# Fitting a minibinder to riboflavin synthase

A tyrosine projects from a helix of the target, riboflavin synthase from flowering plants (Mesangiospermae), offering both an aromatic ring to pack against and a hydroxyl for hydrogen bonding. Hydrophobic side chains and several charges surround it. The starting design, a 71-residue minibinder, meets this surface with three helices.

Target sequence: MGGHFVQGHVDSTGEIVSMVPEGDSLWVKVRAPKELMRFVVPKGFIAVDGTSLTVVSVDDEDSCFDFMMVEYTQRKVVIAMKKVGEKVNLEVDILGKYVERLIKGG

Starting binder: GLSKKDKKIKKIMEMMIDPFPPERELIQEIRKIIYEGMDKAKNEEEREKFDKKMEKEVKIMVQKAEKKIDQ

Structure prediction before any mutation:
């Protein structure tokens, strides 16, 4: 079944709460389960529907983060075909999982 | 909002992500090493051994970040 990793990739699902064009770019805001938000930081990485994206803003109170996709990226990804209210798969930064284990010990 | 422990995790994550090269490039390489090593592990024993190795490397990064926070 190919050479790619097929299990343990998806941590949870999130919901698209806004999609706002800015010029040729698209701003997307996603609501995530609160327990994932500890791994979501500005300038950090998150995979949304299998696409690795750079987090821009985080709202921990509303459990939301946003990212921006330039036009080139929009043409290549599933996210750009989705609508507000649709769900997306989330995989958080692997480094966060290590940090969590190390902090639990301390 | 986030618990006190979760806020600490988040703050350490923020400090580990360095906007300046070469530290930012090192962080990206470490992610790549982790994903590639997990993919290449042939069994659970090899995966666990590799995971412990990477945990030690990330521990160094966490300690560095904690010192910056305390300053």
């Amino acid at each position: 079944m190919g050479g790619h990793f097929v299990q343990g990739h998806v941590d949870s699902t999130g919901e698209i709460v806004s999609m706002v064009p800015e010029g040729d770019s698209l701003w997307v805001k996603v609501r995530a389960p609160k327990e994932l938000m500890r791994f979501v930081v500005p300038k950090g990485f998150i995979a949304v529907d299998g696409t690795s994206l750079t987090v821009v803003s985080v709202d921990d109170e509303d459990s939301c983060f946003d990212f921006m996709m330039v036009e080139y990226t929009q043409r290549k990804v599933v996210i750009a075909m989705k609508k507000v209210g649709e769900k997306v798969n989330l995989e958080v930064d692997i480094l966060g999982k290590y940090v969590e284990r190390l902090i639990k010990g301390g | 909002g986030l618990s006190k422990k979760d806020k600490k995790i988040k703050k350490i994550m923020e400090m580990m992500i360095d906007p300046f090269p070469p530290e930012r490039e090192l962080i990206q390489e470490i992610r790549k090493i982790i994903y590639e090593g997990m993919d290449k592990a042939k069994n659970e024993e090899e995966r666990e051994k590799f995971d412990k190795k990477m945990e030690k490397e990330v521990k160094i990064m966490v300690q560095k970040a904690e010192k910056k926070i305390d300053q």

All structures and binding outcomes here come from computation, not measurement. Each step makes one substitution in the binder and compares it with the baseline, the best design so far.

## 1. P19W

The P19W variant looks, in the prediction, like neither a better nor a worse binder than the baseline. The binder's Pro19 sits in a loop with no steady contact with the target, and the much larger tryptophan finds none either. Proline stays.

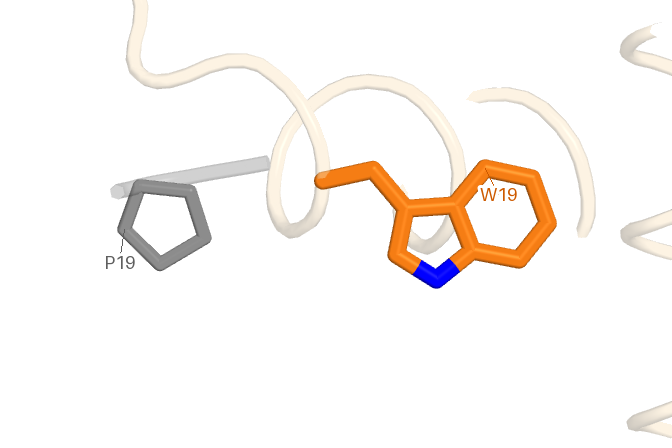
P19W, with the old binder overlaid on the new pose, the old side chain gray, the new one orange, and no target residue (blue in other close-ups) near enough to draw. In every panel, a dashed line is a polar contact in that particular model; the text counts only contacts that most of the models share.

## 2. V58I

From what the model says, V58I likely has no effect on binding. In the binder's third helix, valine and isoleucine both pack against the target's Tyr98 and Leu102. The extra carbon reaches no new partner, and valine is kept.

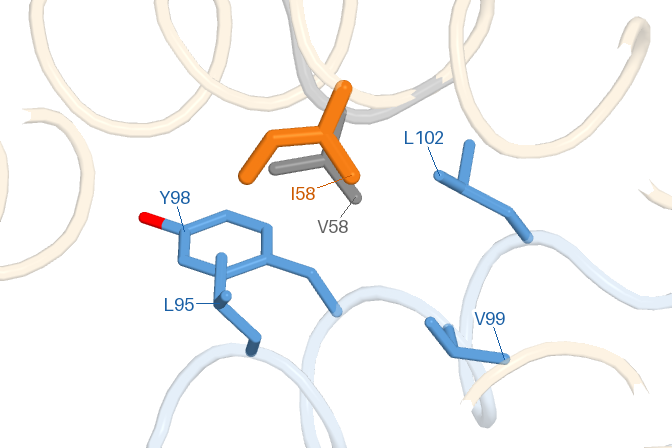
V58I beside target residues Leu95, Tyr98, Val99 and Leu102.

## 3. M54D

Once M54D is made, the binder is predicted to grip the target far more loosely. Met54, in the binder's third helix, rests against the target's Tyr98, whereas aspartate holds no steady contact. A short, charged side chain is probably a poor cover for that ring, and the substitution is dropped.

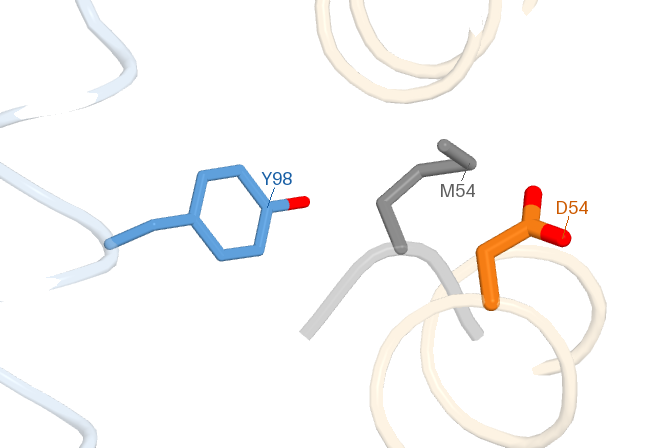
M54D beside the target's Tyr98.

## 4. Y35H

In silico, Y35H should not alter affinity. The binder's Tyr35, in the second helix, lies against the target's Ile94, and histidine does the same. The smaller ring apparently suffices, but the baseline keeps tyrosine.

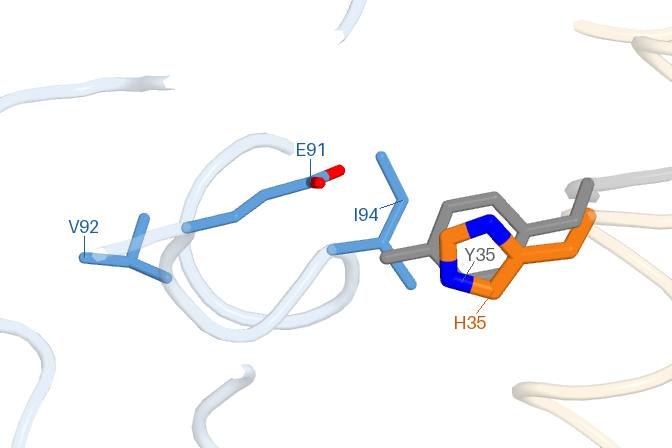
Y35H near target residues Glu91, Val92 and Ile94.

## 5. M54I

Swap in M54I and the design ends up a stronger predicted binder. Like methionine, isoleucine packs on the target's Tyr98. Elsewhere, the binder's Tyr35, Met38 and Val58 gain contacts with the target's Phe5, Gln7 and Leu95, respectively, while Met16 and Arg31 of the binder lose some packing.

Isoleucine keeps the hydrophobic character that aspartate lacks, and its stiffer, branched shape may seat the helix better than methionine does. This design becomes the baseline.

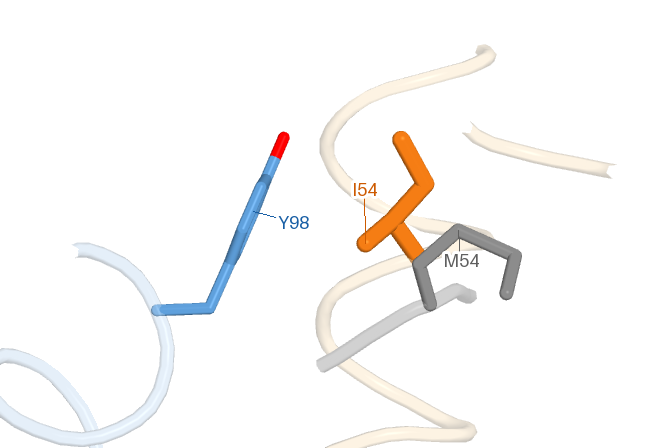
M54I beside the target's Tyr98.

## 6. E14Q

The E14Q variant looks level with the baseline in predicted binding. Glu14, in the binder's first helix, touches the target's Val41, as does glutamine. A valine has no charge to pair with, which may explain the indifference. Glutamate stays.

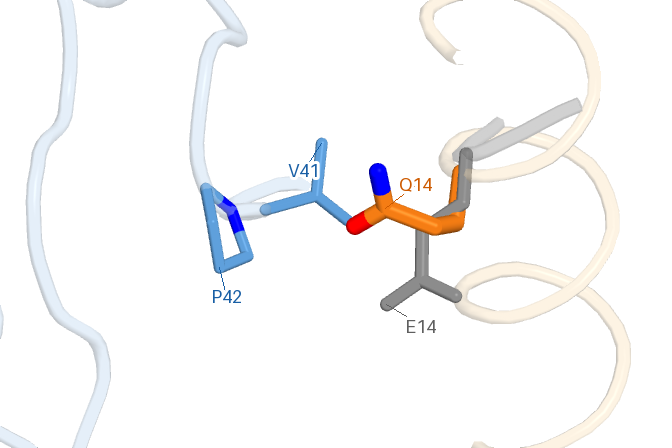
E14Q next to target residues Val41 and Pro42.

## 7. E55K

The model suggests that E55K likely leaves binding unchanged. In the binder's third helix, Glu55 packs on the target's Tyr98 and Leu102 and forms a salt bridge with its Arg101. Lysine preserves the packing but puts a positive charge near that arginine. The bridge therefore seems dispensable, though the substitution is not adopted.

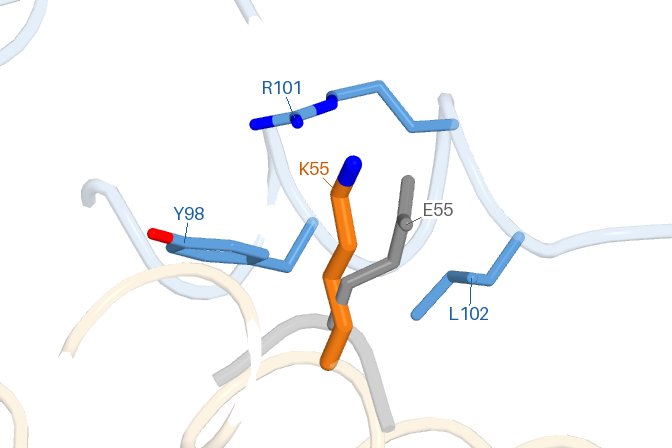
E55K with target residues Tyr98, Arg101 and Leu102.

## 8. E14F

With E14F made, the binder is expected to hold the target about as tightly as before. Where glutamate packs on the target's Val41, phenylalanine only grazes Val41 and Pro42. A hydrophobic ring presumably adds little unless it is buried, and Glu14 remains.

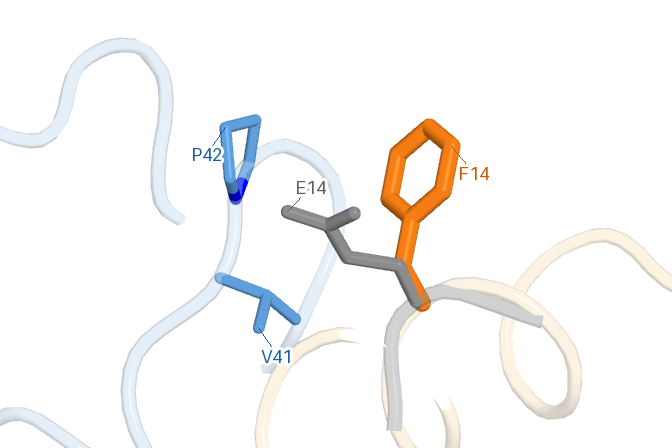
E14F next to target residues Val41 and Pro42.

## 9. V58T

Computed affinity should not shift with V58T. The binder's Val58 now touches the target's Leu95, Tyr98 and Leu102; threonine loses Leu95 but keeps the others. All the side chains tried here branch at the beta carbon, so their shared shape may be enough. Valine stays.

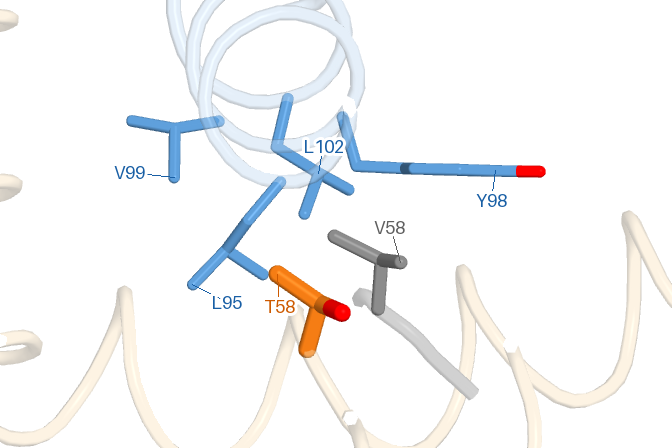
V58T beside target residues Leu95, Tyr98, Val99 and Leu102.

## 10. I30H

Put in I30H and the modelled binder ends up weaker. Ile30, in the binder's second helix, just brushes the target's Leu95, and histidine makes no lasting contact. Among other shifts, the neighboring Arg31 loses its salt bridge to the target's Asp93. The harm may thus be indirect, through the way this helix sits. Isoleucine is retained.

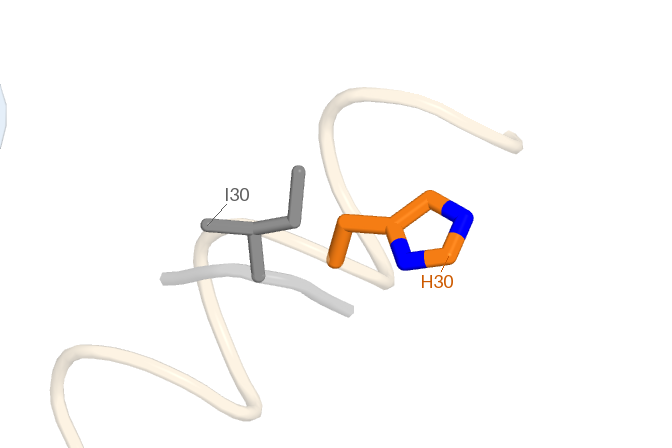
I30H, with the old binder overlaid on the new pose and no target residue near enough to draw.

## 11. G1E

The G1E variant looks neither better nor worse than the baseline in the model. At the binder's N-terminus, glycine lightly touches the target's Glu61, while glutamate skims its Lys34 without forming a salt bridge. This end seems peripheral, and glycine stays.

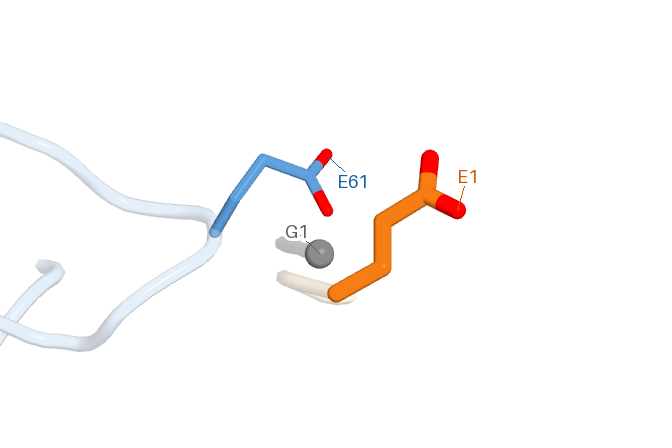
G1E near the target's Glu61.

## 12. D51N

According to the model, D51N likely makes no difference to binding. Asp51, in the binder's third helix, packs on the target's Tyr98, hydrogen-bonds to it and forms a salt bridge with Arg101. Asparagine keeps only the hydrogen bond, suggesting that a compact polar group serves without the charge. Aspartate remains in the baseline.

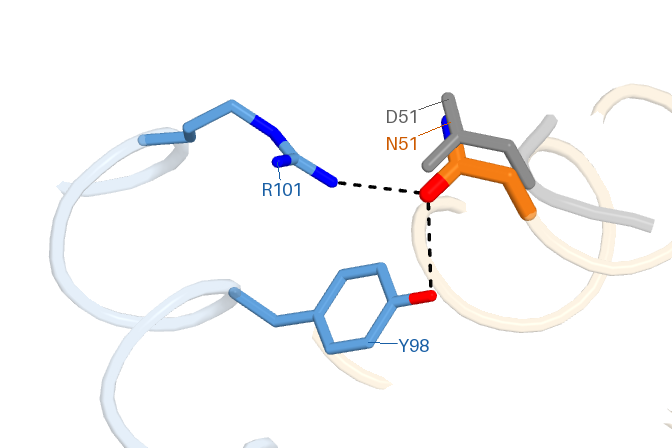
D51N with target residues Tyr98 and Arg101.

## 13. K10R

After K10R, the predicted grip is about as tight as the baseline's. From the binder's first helix, Lys10 hydrogen-bonds to the target's backbone at Met37 and Val40 and forms a salt bridge with its Asp60. Arginine, also a long, positive hydrogen-bond donor, reproduces these interactions, though it no longer packs against Asp60. Lysine is kept.

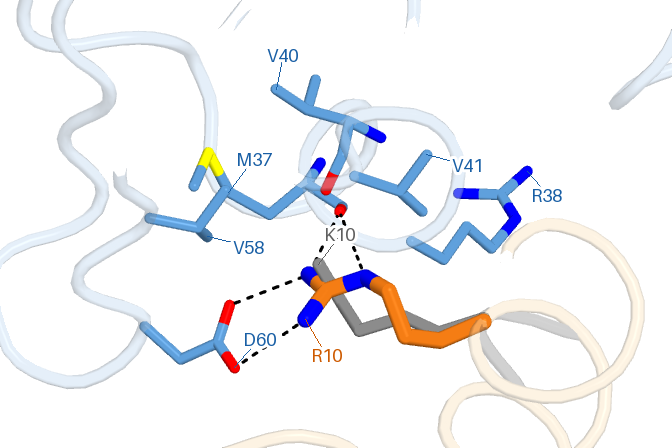
K10R among target residues Met37, Arg38, Val40, Val41, Val58 and Asp60.

## 14. R31H

In silico, R31H should lower affinity. Arg31, in the binder's second helix, forms a salt bridge with the target's Asp93 and packs on its Leu95. Histidine manages only a hydrogen bond to Asp93. Being shorter and mostly uncharged, it is probably an incomplete replacement, and it is set aside.

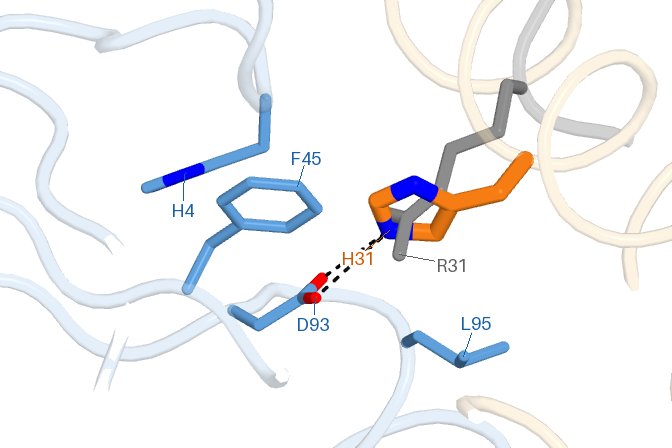
R31H with target residues His4, Phe45, Asp93 and Leu95.

## 15. R31A

Swap in R31A and the result is a weaker binder in the prediction. Alanine reaches neither Asp93 nor Leu95 on the target. No other contacts change, which points to arginine's own interactions as the cause. Arg31 stays.

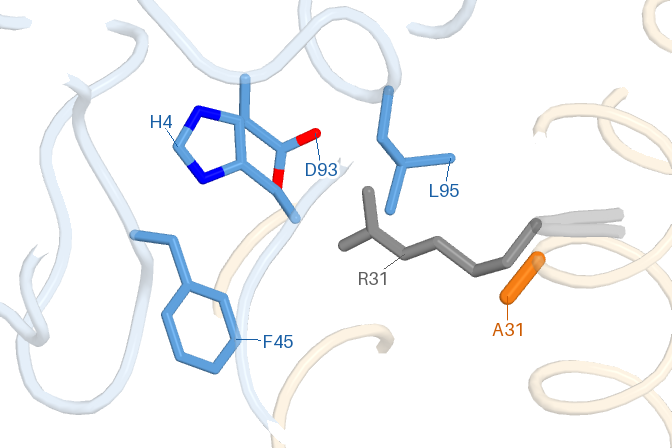
R31A with target residues His4, Phe45, Asp93 and Leu95.

## 16. E66L

The E66L variant looks like a better binder than the baseline in the model. Late in the binder's third helix, Glu66 packs on the target's Lys104 and hydrogen-bonds to its backbone. Leucine instead settles against the target's Ile103. The binder's Lys8 also gains packing on Ile103, and its Asp6 bridges to Lys104 while nearing the like-charged Glu100; a few contacts elsewhere lapse.

Covering a hydrophobic side chain plausibly repays more than an exposed hydrogen bond, for which water competes. E66L joins M54I in the baseline.

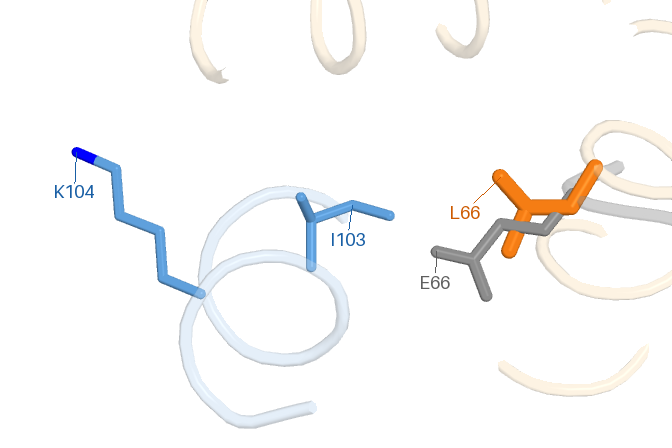
E66L beside target residues Ile103 and Lys104.

## 17. R31L

From what the model says, R31L likely diminishes binding greatly. Leucine preserves arginine's packing on the target's Leu95 but cannot pair with Asp93, and a new hydrogen bond from the binder's Tyr35 to Asp93 does not rescue it. Every replacement here loses the salt bridge and fares worse, so the charge appears important. Arginine is retained.

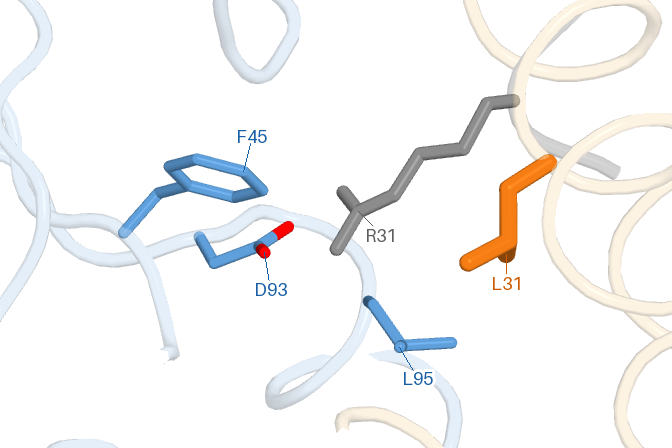
R31L with target residues Phe45, Asp93 and Leu95.

## 18. D51Y

Once D51Y is made, the predicted hold on the target is far looser. Tyrosine still packs on the target's Tyr98, but loses aspartate's hydrogen bond to it, the packing on Phe5 and the bridge to Arg101. The binder's Arg31 also parts from the target's Asp93. Since asparagine is tolerated, bulk or the missing hydrogen bond is a likelier cause than lost charge. Aspartate stays.

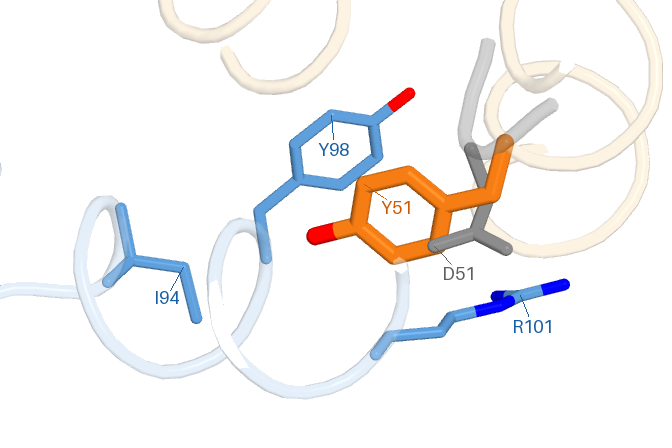
D51Y, with the old binder overlaid on the new pose, near target residues Ile94, Tyr98 and Arg101.

## The resulting design

The best design carries M54I and E66L. It is predicted to bind far better than the starting design, with a confidently modelled interface.

Final binder: GLSKKDKKIKKIMEMMIDPFPPERELIQEIRKIIYEGMDKAKNEEEREKFDKKIEKEVKIMVQKALKKIDQ

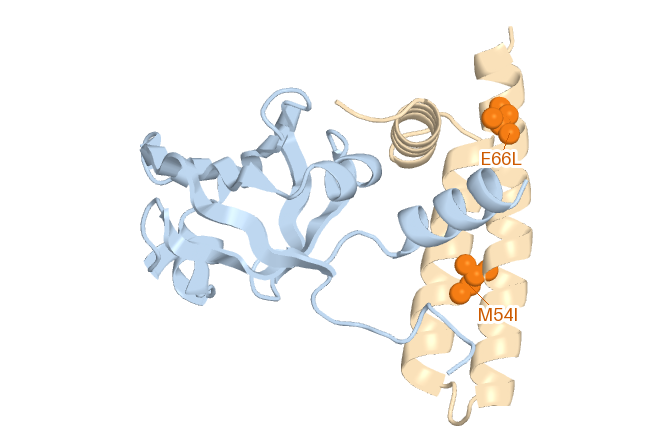
The final complex, with the target pale blue, the binder pale orange and the substituted side chains as orange spheres.

## What this target wants

The predictions favor hydrophobic cover for the target's helix: isoleucine at binder position 54 against Tyr98 and Phe5, leucine at 66 against Ile103, and a small branched residue at 58 against Tyr98 and Leu102. The binder's Ile9, Ile12, Met13 and Met16 extend this cover, though they are untested.

Among polar contacts, they favor arginine at binder position 31 for the target's Asp93, and aspartate or asparagine at 51 to hydrogen-bond with Tyr98. Lysine and arginine serve equally at 10, facing the target's Asp60 and nearby backbone. Either salt bridge to the target's Arg101 can be given up on its own, and binder positions 1, 14, 19 and 35 tolerate the substitutions tried.

The models argue against aspartate at binder position 54, a bulky ring at 51, histidine at 30 and giving up the arginine at 31.